# An antibody against a bacterial DUF433 protein

The surface this antibody covers on its target, a bacterial DUF433 domain-containing protein, consists largely of loops, bordered by short stretches of helix. It mixes charged side chains, aromatic rings and exposed backbone.

Target sequence: MTAEQKARLSEVIWVDPERLSGTPCFKGTRVPVQHLLDYIEGSSTIDEFFQDYPSVTREQVIQFLELGKDQLVECVSS

Starting antibody Fv: VH: EVQLQQPGPVLVKPGASVRMSCKASGYTFTDYSLNWVKQSHGKSLEWIGIINPGDGLTKYNQKFKGKATLTVDTSSSTAYMELNSLTSEDSAVYYCTRFQLEDPDDIGKSYWGQGTSVTVSS VL: DVVLTQTPLSLPVNIGDQASISCKSTKSLLLSNGIDYLDWYLQKPGQSPQLLIYLVSNRASGVPDRFSGSGSGTDFTLKISRVEAEDLGVYYCFQGDKHYTFGSGTKLEIK

The two are predicted to dock like this:
């Protein structure tokens, strides 16, 4: 992961290995990133996630997903 | 320094509406949600609702749907709560607050306004 | 919906006593990450509430170590090992994950 990608990621999530067993949360919240995945992997929608956790913005989720996609694409292209 | 400033006491008549402010400073207003909490005299704290200034989305405690309306003005870093159709049951202190978050700069902290006392009296 | 019930509702103590406050939830607060989203607040007379303990057992900034929290799932406890006059006020547990809820409150007061 490049320094630029790491800087972009730190704008959307926060993780502390000493707290919450290293559970990553959306920046500015106490909402684990895994909650988003639990909704999408279950029968719920992303809109239902935003209704239940309004402290997480759509922009944060989009940036998180785009960074994840960019990292995976970089791994297969190298 | 994070601060949430609320106006002093207000006296209103039954049936009227009131709109109170919560002016935020010391942080980027659109990065953090704000919550509103009611405390009636001699009673517990009740969560009213949350607003995300980044996109304007709100969620309300079912008890306060139709009673409270949360809005923000991002240009002035100010959140507002309006209470309609006031009765004596609405007489309380109302707080705005930013609950504890996992942000490394604010670990183990929450921020509360000083509260606005609303008295509904004929 | 989650309901948090505290016992006792009033807790008279002498300075130097140990105090213990219970918070019971109608539903488990344990999330899939193994963490219970249960906090404790103290409201001193004439003041706004202030964070005391977050996520069951972590002391908030500036909170003395005589305060401790424990519990899991539906049963949580706040303990004060040696009560001081500055500890007087109302203690609230709080569930802060999906649907925010305050407990019924426990007033700590001197006998």
């Amino acid at each position: 992961m490049t320094a630029e990608q790491k800087a972009r990621l730190s704008e959307v999530i926060w993780v502390d290995p000493e707290r919450l067993s290293g559970t990553p949360c959306f920046k500015g919240t106490r909402v684990p990133v895994q909650h988003l995945l639990d909704y999408i992997e279950g029968s719920s929608t992303i809109d239902e996630f935003f209704q239940d956790y309004p402290s997480v913005t759509r922009e944060q989720v989009i940036q998180f997903l785009e960074l994840g996609k960019d990292q995976l694409v970089e791994c297969v292209s190298s | 320094e994070v601060q949430l400033q609320q106006p002093g006491p207000v006296l209103v008549k039954p049936g009227a509406s009131v709109r109170m402010s919560c002016k935020a400073s010391g942080y980027t207003f659109t990065d953090y949600s704000l919550n509103w909490v009611k405390q009636s005299h001699g009673k517990s704290l009740e969560w009213i609702g949350i607003i995300n200034p980044g996109d304007g989305l709100t969620k309300y405690n079912q008890k306060f749907k139709g009673k409270a309306t949360l809005t923000v003005d991002t240009s002035s870093s100010t959140a507002y709560m309006e209470l309609n159709s006031l009765t004596s049951e609405d007489s309380a202190v109302y707080y705005c607050t930013r609950f504890q978050l996992e942000d490394p700069d604010d670990i183990g902290k929450s921020y509360w306004g000083q509260g606005t006392s609303v008295t509904v009296s004929s | 919906d989650v309901v948090l019930t505290q016992t006792p509702l009033s807790l008279p103590v002498n300075i130097g006593d140990q105090a213990s406050i219970s918070c019971k939830s109608t539903k488990s607060l344990l999330l899939s990450n193994g963490i219970d989203y249960l906090d404790w607040y103290l409201q001193k007379p004439g003041q706004s509430p202030q964070l005391l303990i977050y996520l069951v057992s972590n002391r908030a900034s500036g909170v003395p170590d005589r305060f401790s929290g424990s519990g899991s799932g539906t049963d949580f406890t706040l303990k004060i090992s040696r009560v001081e006059a500055e500890d007087l006020g109302v203690y609230y547990c709080f569930q802060g994950d999906k649907h925010y809820t305050f407990g019924s409150g426990t007033k700590l007061e001197i006998k």

HC and LC denote the binder's heavy and light chains, each numbered sequentially rather than by an antibody scheme. All structures and binding outcomes here are computed predictions, not measurements. Each design is built on the current lead and compared with it.

## Around the target's Arg30 and Pro54

Suppose someone makes the swaps LC Y37E/D39W: would that be an upgrade for binding? No, a large predicted downgrade, so the starting design remains the current lead. LC Tyr37 lies against the target's Arg30 and Pro32 and hydrogen-bonds to the Arg30 backbone, while LC Asp39 forms a salt bridge with that arginine. The swaps remove both the tyrosine ring and the original salt-bridge partner, and no reliable bound arrangement emerges.

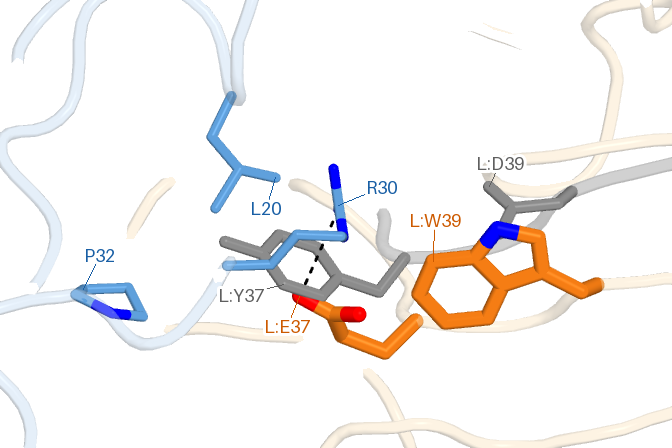
LC Y37E/D39W beside Leu20, Arg30 and Pro32, with old side chains in gray, new ones in orange and target residues in blue. Throughout, dashed lines are the polar contacts of just the one model drawn; a bond that most other predictions lack is treated as absent in the text.

Is binding increased, decreased or unchanged by HC L57R with LC Y54D? Predicted binding increases, and this becomes the current lead. HC Leu57 only grazes the target, whereas arginine hydrogen-bonds to the backbone of the target's Phe50, Pro54 and Val56. In the LC framework, Asp54 turns a tyrosine's faint contact into salt bridges with the target's Arg19 and Arg30. Either swap could explain the gain, which comes despite HC Asn52 losing its bond to the target's Ser55.

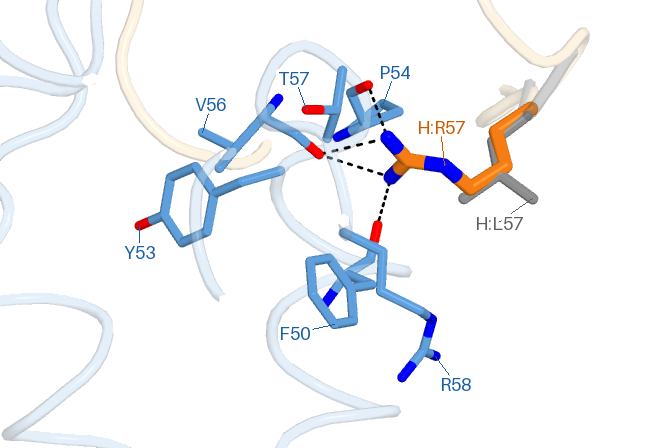
HC L57R with the target's Phe50, Pro54 and Val56.

If we introduce LC D39P/D54N, should we expect the binder to improve? No, expect a steep decline, and neither swap is kept. The acids that pair with the target's Arg19 and Arg30 both become neutral, and the complex can no longer be modelled with confidence. Lost charge pairing is a likely cause, though proline may also distort the LC backbone.

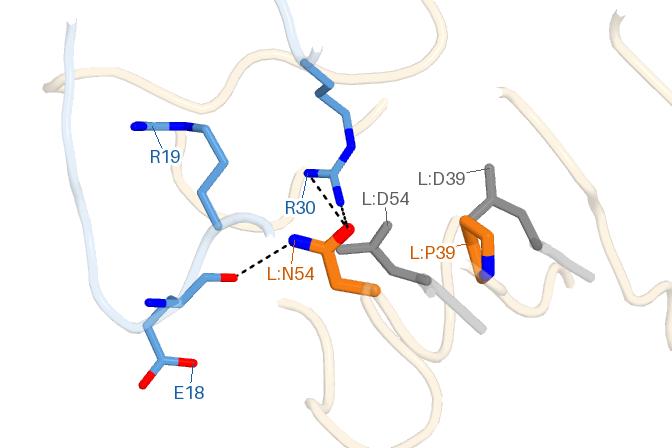
LC D39P/D54N near the target's Glu18, Arg19 and Arg30.

What is the impact of LC Y37F/D39R on the bound state? It is predicted to be strongly destabilised, so the current lead stands. Phenylalanine lacks the hydroxyl for bonding to the target's Arg30 backbone, and LC Arg39 puts a positive charge where an acid meets that arginine. Repulsion is plausible, but there is no trustworthy pose to inspect.

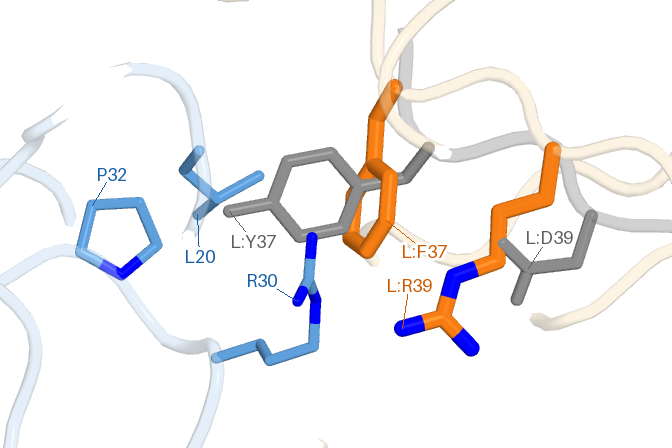
LC Y37F/D39R with the target's Leu20, Arg30 and Pro32.

## Beside the target's Ser55 and His35

Does HC N52Y/P104N weaken or strengthen the binder's grip? It greatly weakens the modelled grip and is discarded. In the current lead, HC Asn52 hydrogen-bonds to the target's Pro54 backbone, and HC Pro104 rests on the target's Trp14. Tyrosine may be too bulky for the first site, and asparagine may loosen CDR-H3, but the resulting pose is too uncertain to say.

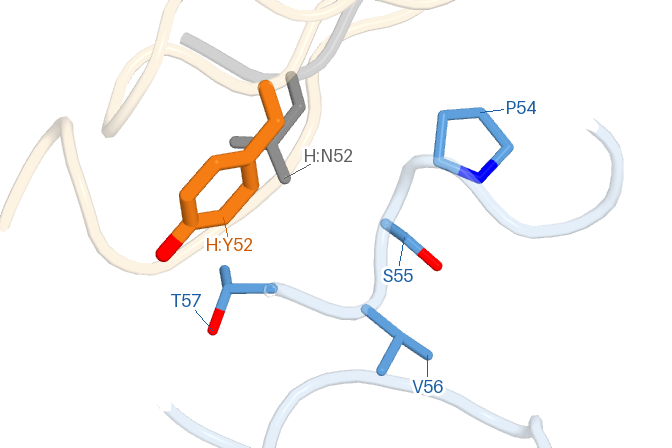
HC N52Y beside the target's Pro54, Ser55, Val56 and Thr57.

Suppose we combine HC S33F with LC Y37T: is that an upgrade? No, the prediction is a severe downgrade, with no dependable binding position, and we keep the current lead. Small HC Ser33 sits against the target's Ser55, where a phenyl ring may not fit. Threonine at LC 37 is probably too short to cover the target's Leu20, Arg30 and Pro32 as tyrosine does.

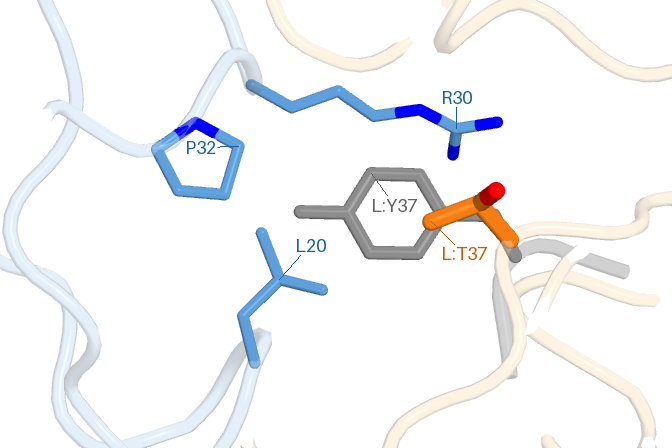
LC Y37T with the target's Leu20, Arg30 and Pro32.

Would you class binding after LC D54W/D97F as increased, decreased or unchanged? Sharply decreased in the prediction, so both aspartates stay. LC Trp54 leans on the target's Arg19 but cannot form the former salt bridges. LC Phe97 touches the target's His35 and Tyr53 without the hydrogen bonds aspartate makes to them. HC Glu102 also loses its backbone bond to the target's Thr29. Together, the rings seem a poor substitute for polar pairing.

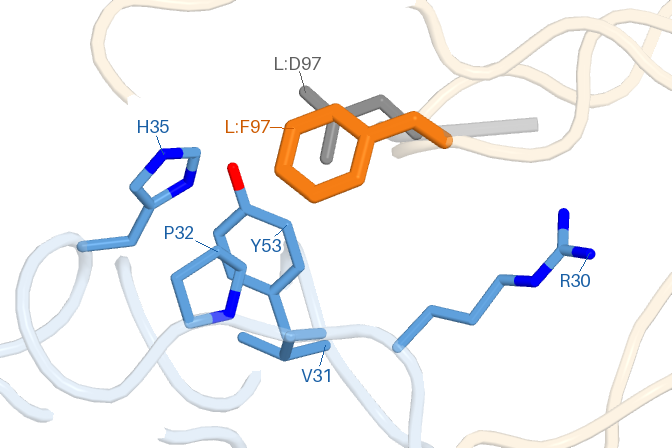
LC D97F among the target's Pro32, His35 and Tyr53.

## CDR-H2 and the LC loops

If we introduce HC G54H/R57Q, should we expect improvement? Yes, improvement is expected, and this design becomes the current lead. HC Gly54 has no steady contact, but histidine reaches the target's Thr57, and HC Asn52 regains its bond to the target's Ser55 backbone. HC Gln57 still touches the target's Pro54 while giving up arginine's backbone bonds. The gains around the histidine may outweigh that loss, although neither swap is tested alone.

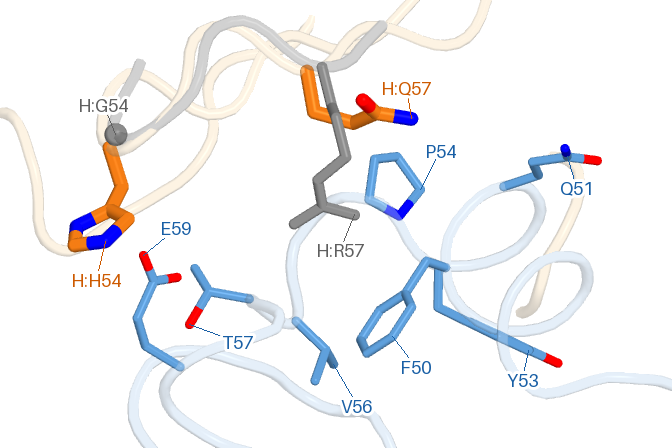
HC G54H/R57Q near the target's Phe50, Pro54, Val56 and Thr57.

How does HC Q57R with LC N33I affect the bound state? It is predicted to be stabilised, and both swaps join the current lead. Arginine restores the bonds to the target's Phe50, Pro54 and Val56 backbone, a job suited to its long reach and hydrogen-bond donors. HC Ile50 now contacts that proline too. Where LC Asn33 touches only the target's Thr23, isoleucine extends nonpolar packing to Pro32 and Gln34. Both sites may contribute.

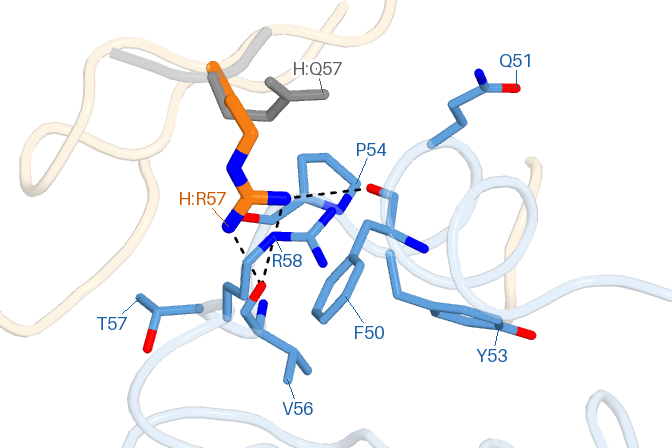
HC Q57R with the target's Phe50, Pro54 and Val56.

Is the grip weaker or stronger after HC H54G with LC K98P? Far weaker by prediction, so the current lead is retained. LC Lys98 forms a salt bridge with the target's Asp52 and a hydrogen bond with its Tyr39, while proline keeps only the contact with Tyr53. Glycine gives up the target's Thr57. Elsewhere, HC Asn52, Gln100 and Leu101 lose contacts, suggesting that the disturbance spreads.

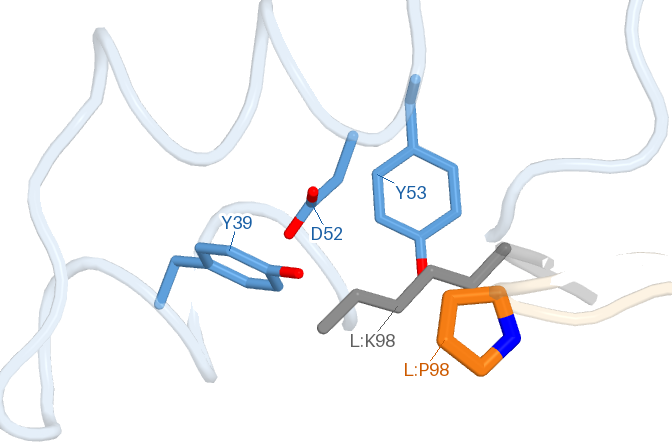
LC K98P beside the target's Tyr39, Asp52 and Tyr53.

## CDR-H3 and the LC contacts around it

Suppose someone swaps in LC L31S/I35V: would binding be upgraded? No, it is a predicted downgrade and is not carried forward. LC Leu31 packs against the target's His35, which serine hardly reaches, while LC Val35 preserves the contact with the target's Leu20. LC Gly96 gains a bond to the target's Arg30, but HC Glu102 loses its contacts with Cys25 and Thr29. Smaller side chains may leave a looser fit.

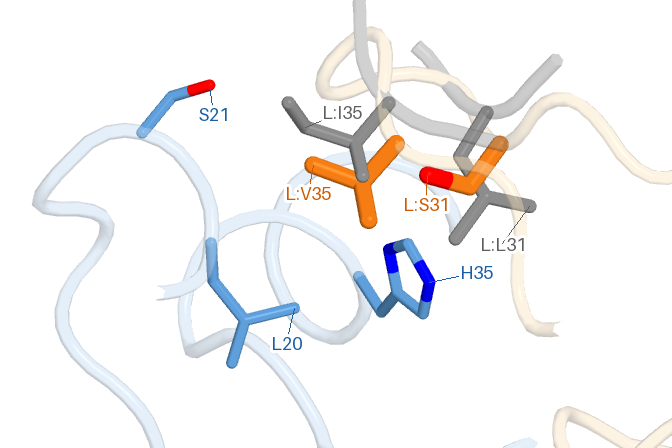
LC L31S/I35V with the target's Leu20, Ser21 and His35.

Does HC Y32W/E102D leave binding increased, decreased or unchanged? Computed binding decreases, and the current lead holds. Either ring at HC 32 rests on the target's Gly28. HC Glu102, however, pairs with the target's Arg19, packs against Leu20, Cys25 and Arg30, and bonds backbone to backbone with Thr29. Aspartate loses all this and merely brushes Trp14, although LC Asp54 regains a salt bridge to Arg30 that has lapsed in the current lead. Length appears to matter at HC 102, since the charge is unchanged.

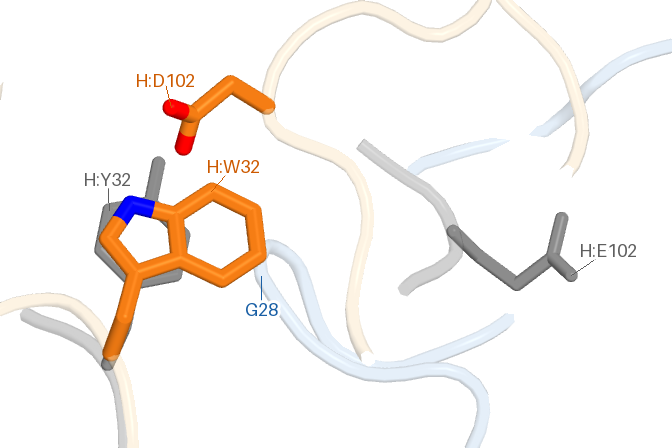
HC Y32W/E102D with the target's Gly28, showing the old binder superimposed on the new pose.

Should we expect improvement from HC H54G with LC Y37F? No, expect a decline, which leaves the current lead in place. LC Phe37 keeps the packing on the target's Leu20, Arg30 and Pro32 but loses the hydrogen bond. Glycine again forfeits the target's Thr57, and HC Asn52 releases Ser55. Each swap has appeared in a design that fares much worse, suggesting that their partners there, LC K98P and LC D39R, add substantial harm.

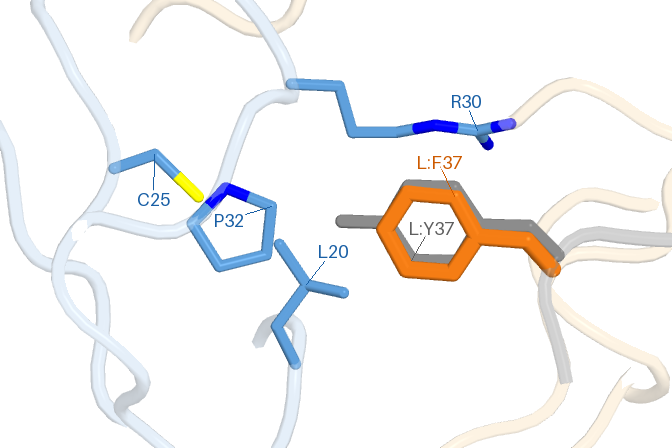
LC Y37F among the target's Leu20, Cys25, Arg30 and Pro32.

What does HC D31E with LC Y37R do to the bound state? The modelled complex is destabilised, and the swaps are dropped. Either acid at HC 31 scarcely meets the target's Gly28. LC Arg37 keeps the bond to the target's Arg30 backbone, but loses packing on Arg30 and Pro32 and brings like charges together. HC Glu102 gains other contacts while losing its salt bridge to the target's Arg19. The hydrogen bond alone seems insufficient to replace tyrosine.

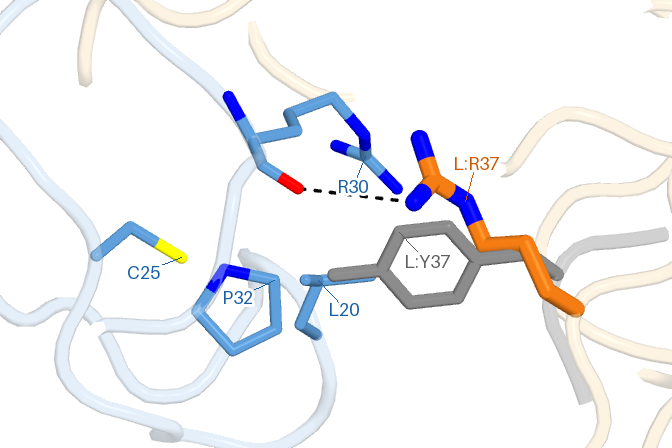
LC Y37R with the target's Leu20, Cys25, Arg30 and Pro32.

Does HC L101Y with LC K98V loosen or tighten the grip? The predicted grip loosens, so the current lead stays. HC Tyr101 covers the target's Gly28 and Thr29 just as leucine does. LC Val98 still touches the target's Asp52 and Tyr53, but cannot supply lysine's salt bridge or its hydrogen bond to Tyr39. As with proline, the missing amino group is a likely cost.

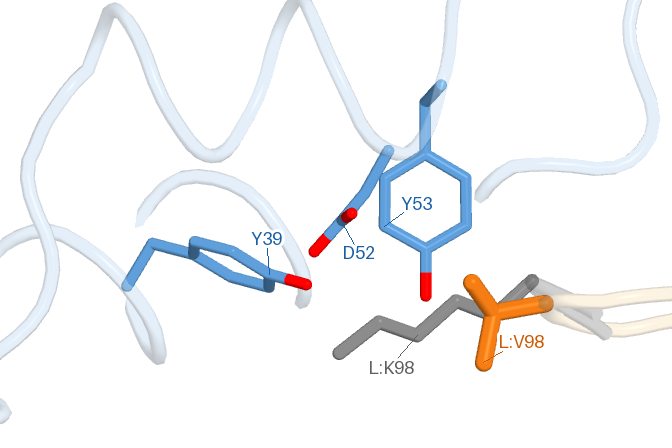
LC K98V beside the target's Tyr39, Asp52 and Tyr53.

## The whole interface

The best design carries HC G54H/L57R and LC N33I/Y54D. It is predicted to bind far better than the starting antibody, with a confidently modelled interface.

Its sequence: VH: EVQLQQPGPVLVKPGASVRMSCKASGYTFTDYSLNWVKQSHGKSLEWIGIINPHDGRTKYNQKFKGKATLTVDTSSSTAYMELNSLTSEDSAVYYCTRFQLEDPDDIGKSYWGQGTSVTVSS VL: DVVLTQTPLSLPVNIGDQASISCKSTKSLLLSIGIDYLDWYLQKPGQSPQLLIDLVSNRASGVPDRFSGSGSGTDFTLKISRVEAEDLGVYYCFQGDKHYTFGSGTKLEIK

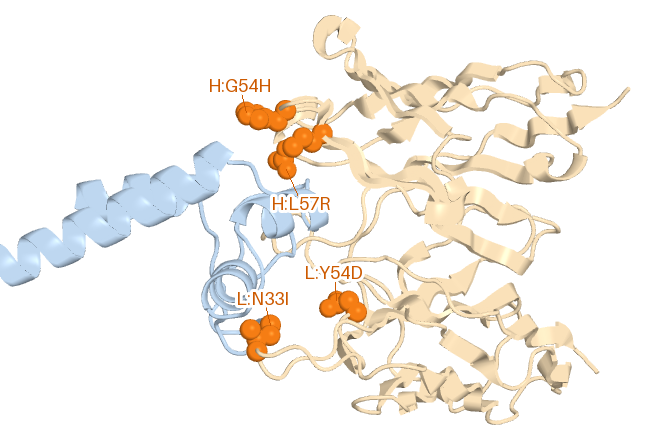
The final complex, with the target in pale blue, the binder in pale orange and side chains that differ from the start as orange spheres.

Because the swaps come in pairs, preferences at single positions are inferences. The predictions favor acids facing the target's Arg19 and Arg30: LC Asp39, LC Asp54 and the longer HC Glu102. Beside them, LC Tyr37 supplies both a ring and a hydrogen bond. LC Asp97 suits the target's His35 and Tyr53, and positively charged LC Lys98 suits its Asp52 and Tyr39.

Along the target's Phe50 to Thr57, the predictions favor backbone hydrogen-bond donors, HC Asn52 and Arg57, with HC His54 adding packing. Nonpolar LC Leu31 and Ile33 suit the edge near the target's Pro32 and His35.

They disfavor positive LC side chains beside the target's Arg30, nonpolar replacements for charged partners, and shortening HC Glu102. Bulky rings at HC 33 or 52 and proline at LC 39 or 98 also look best avoided.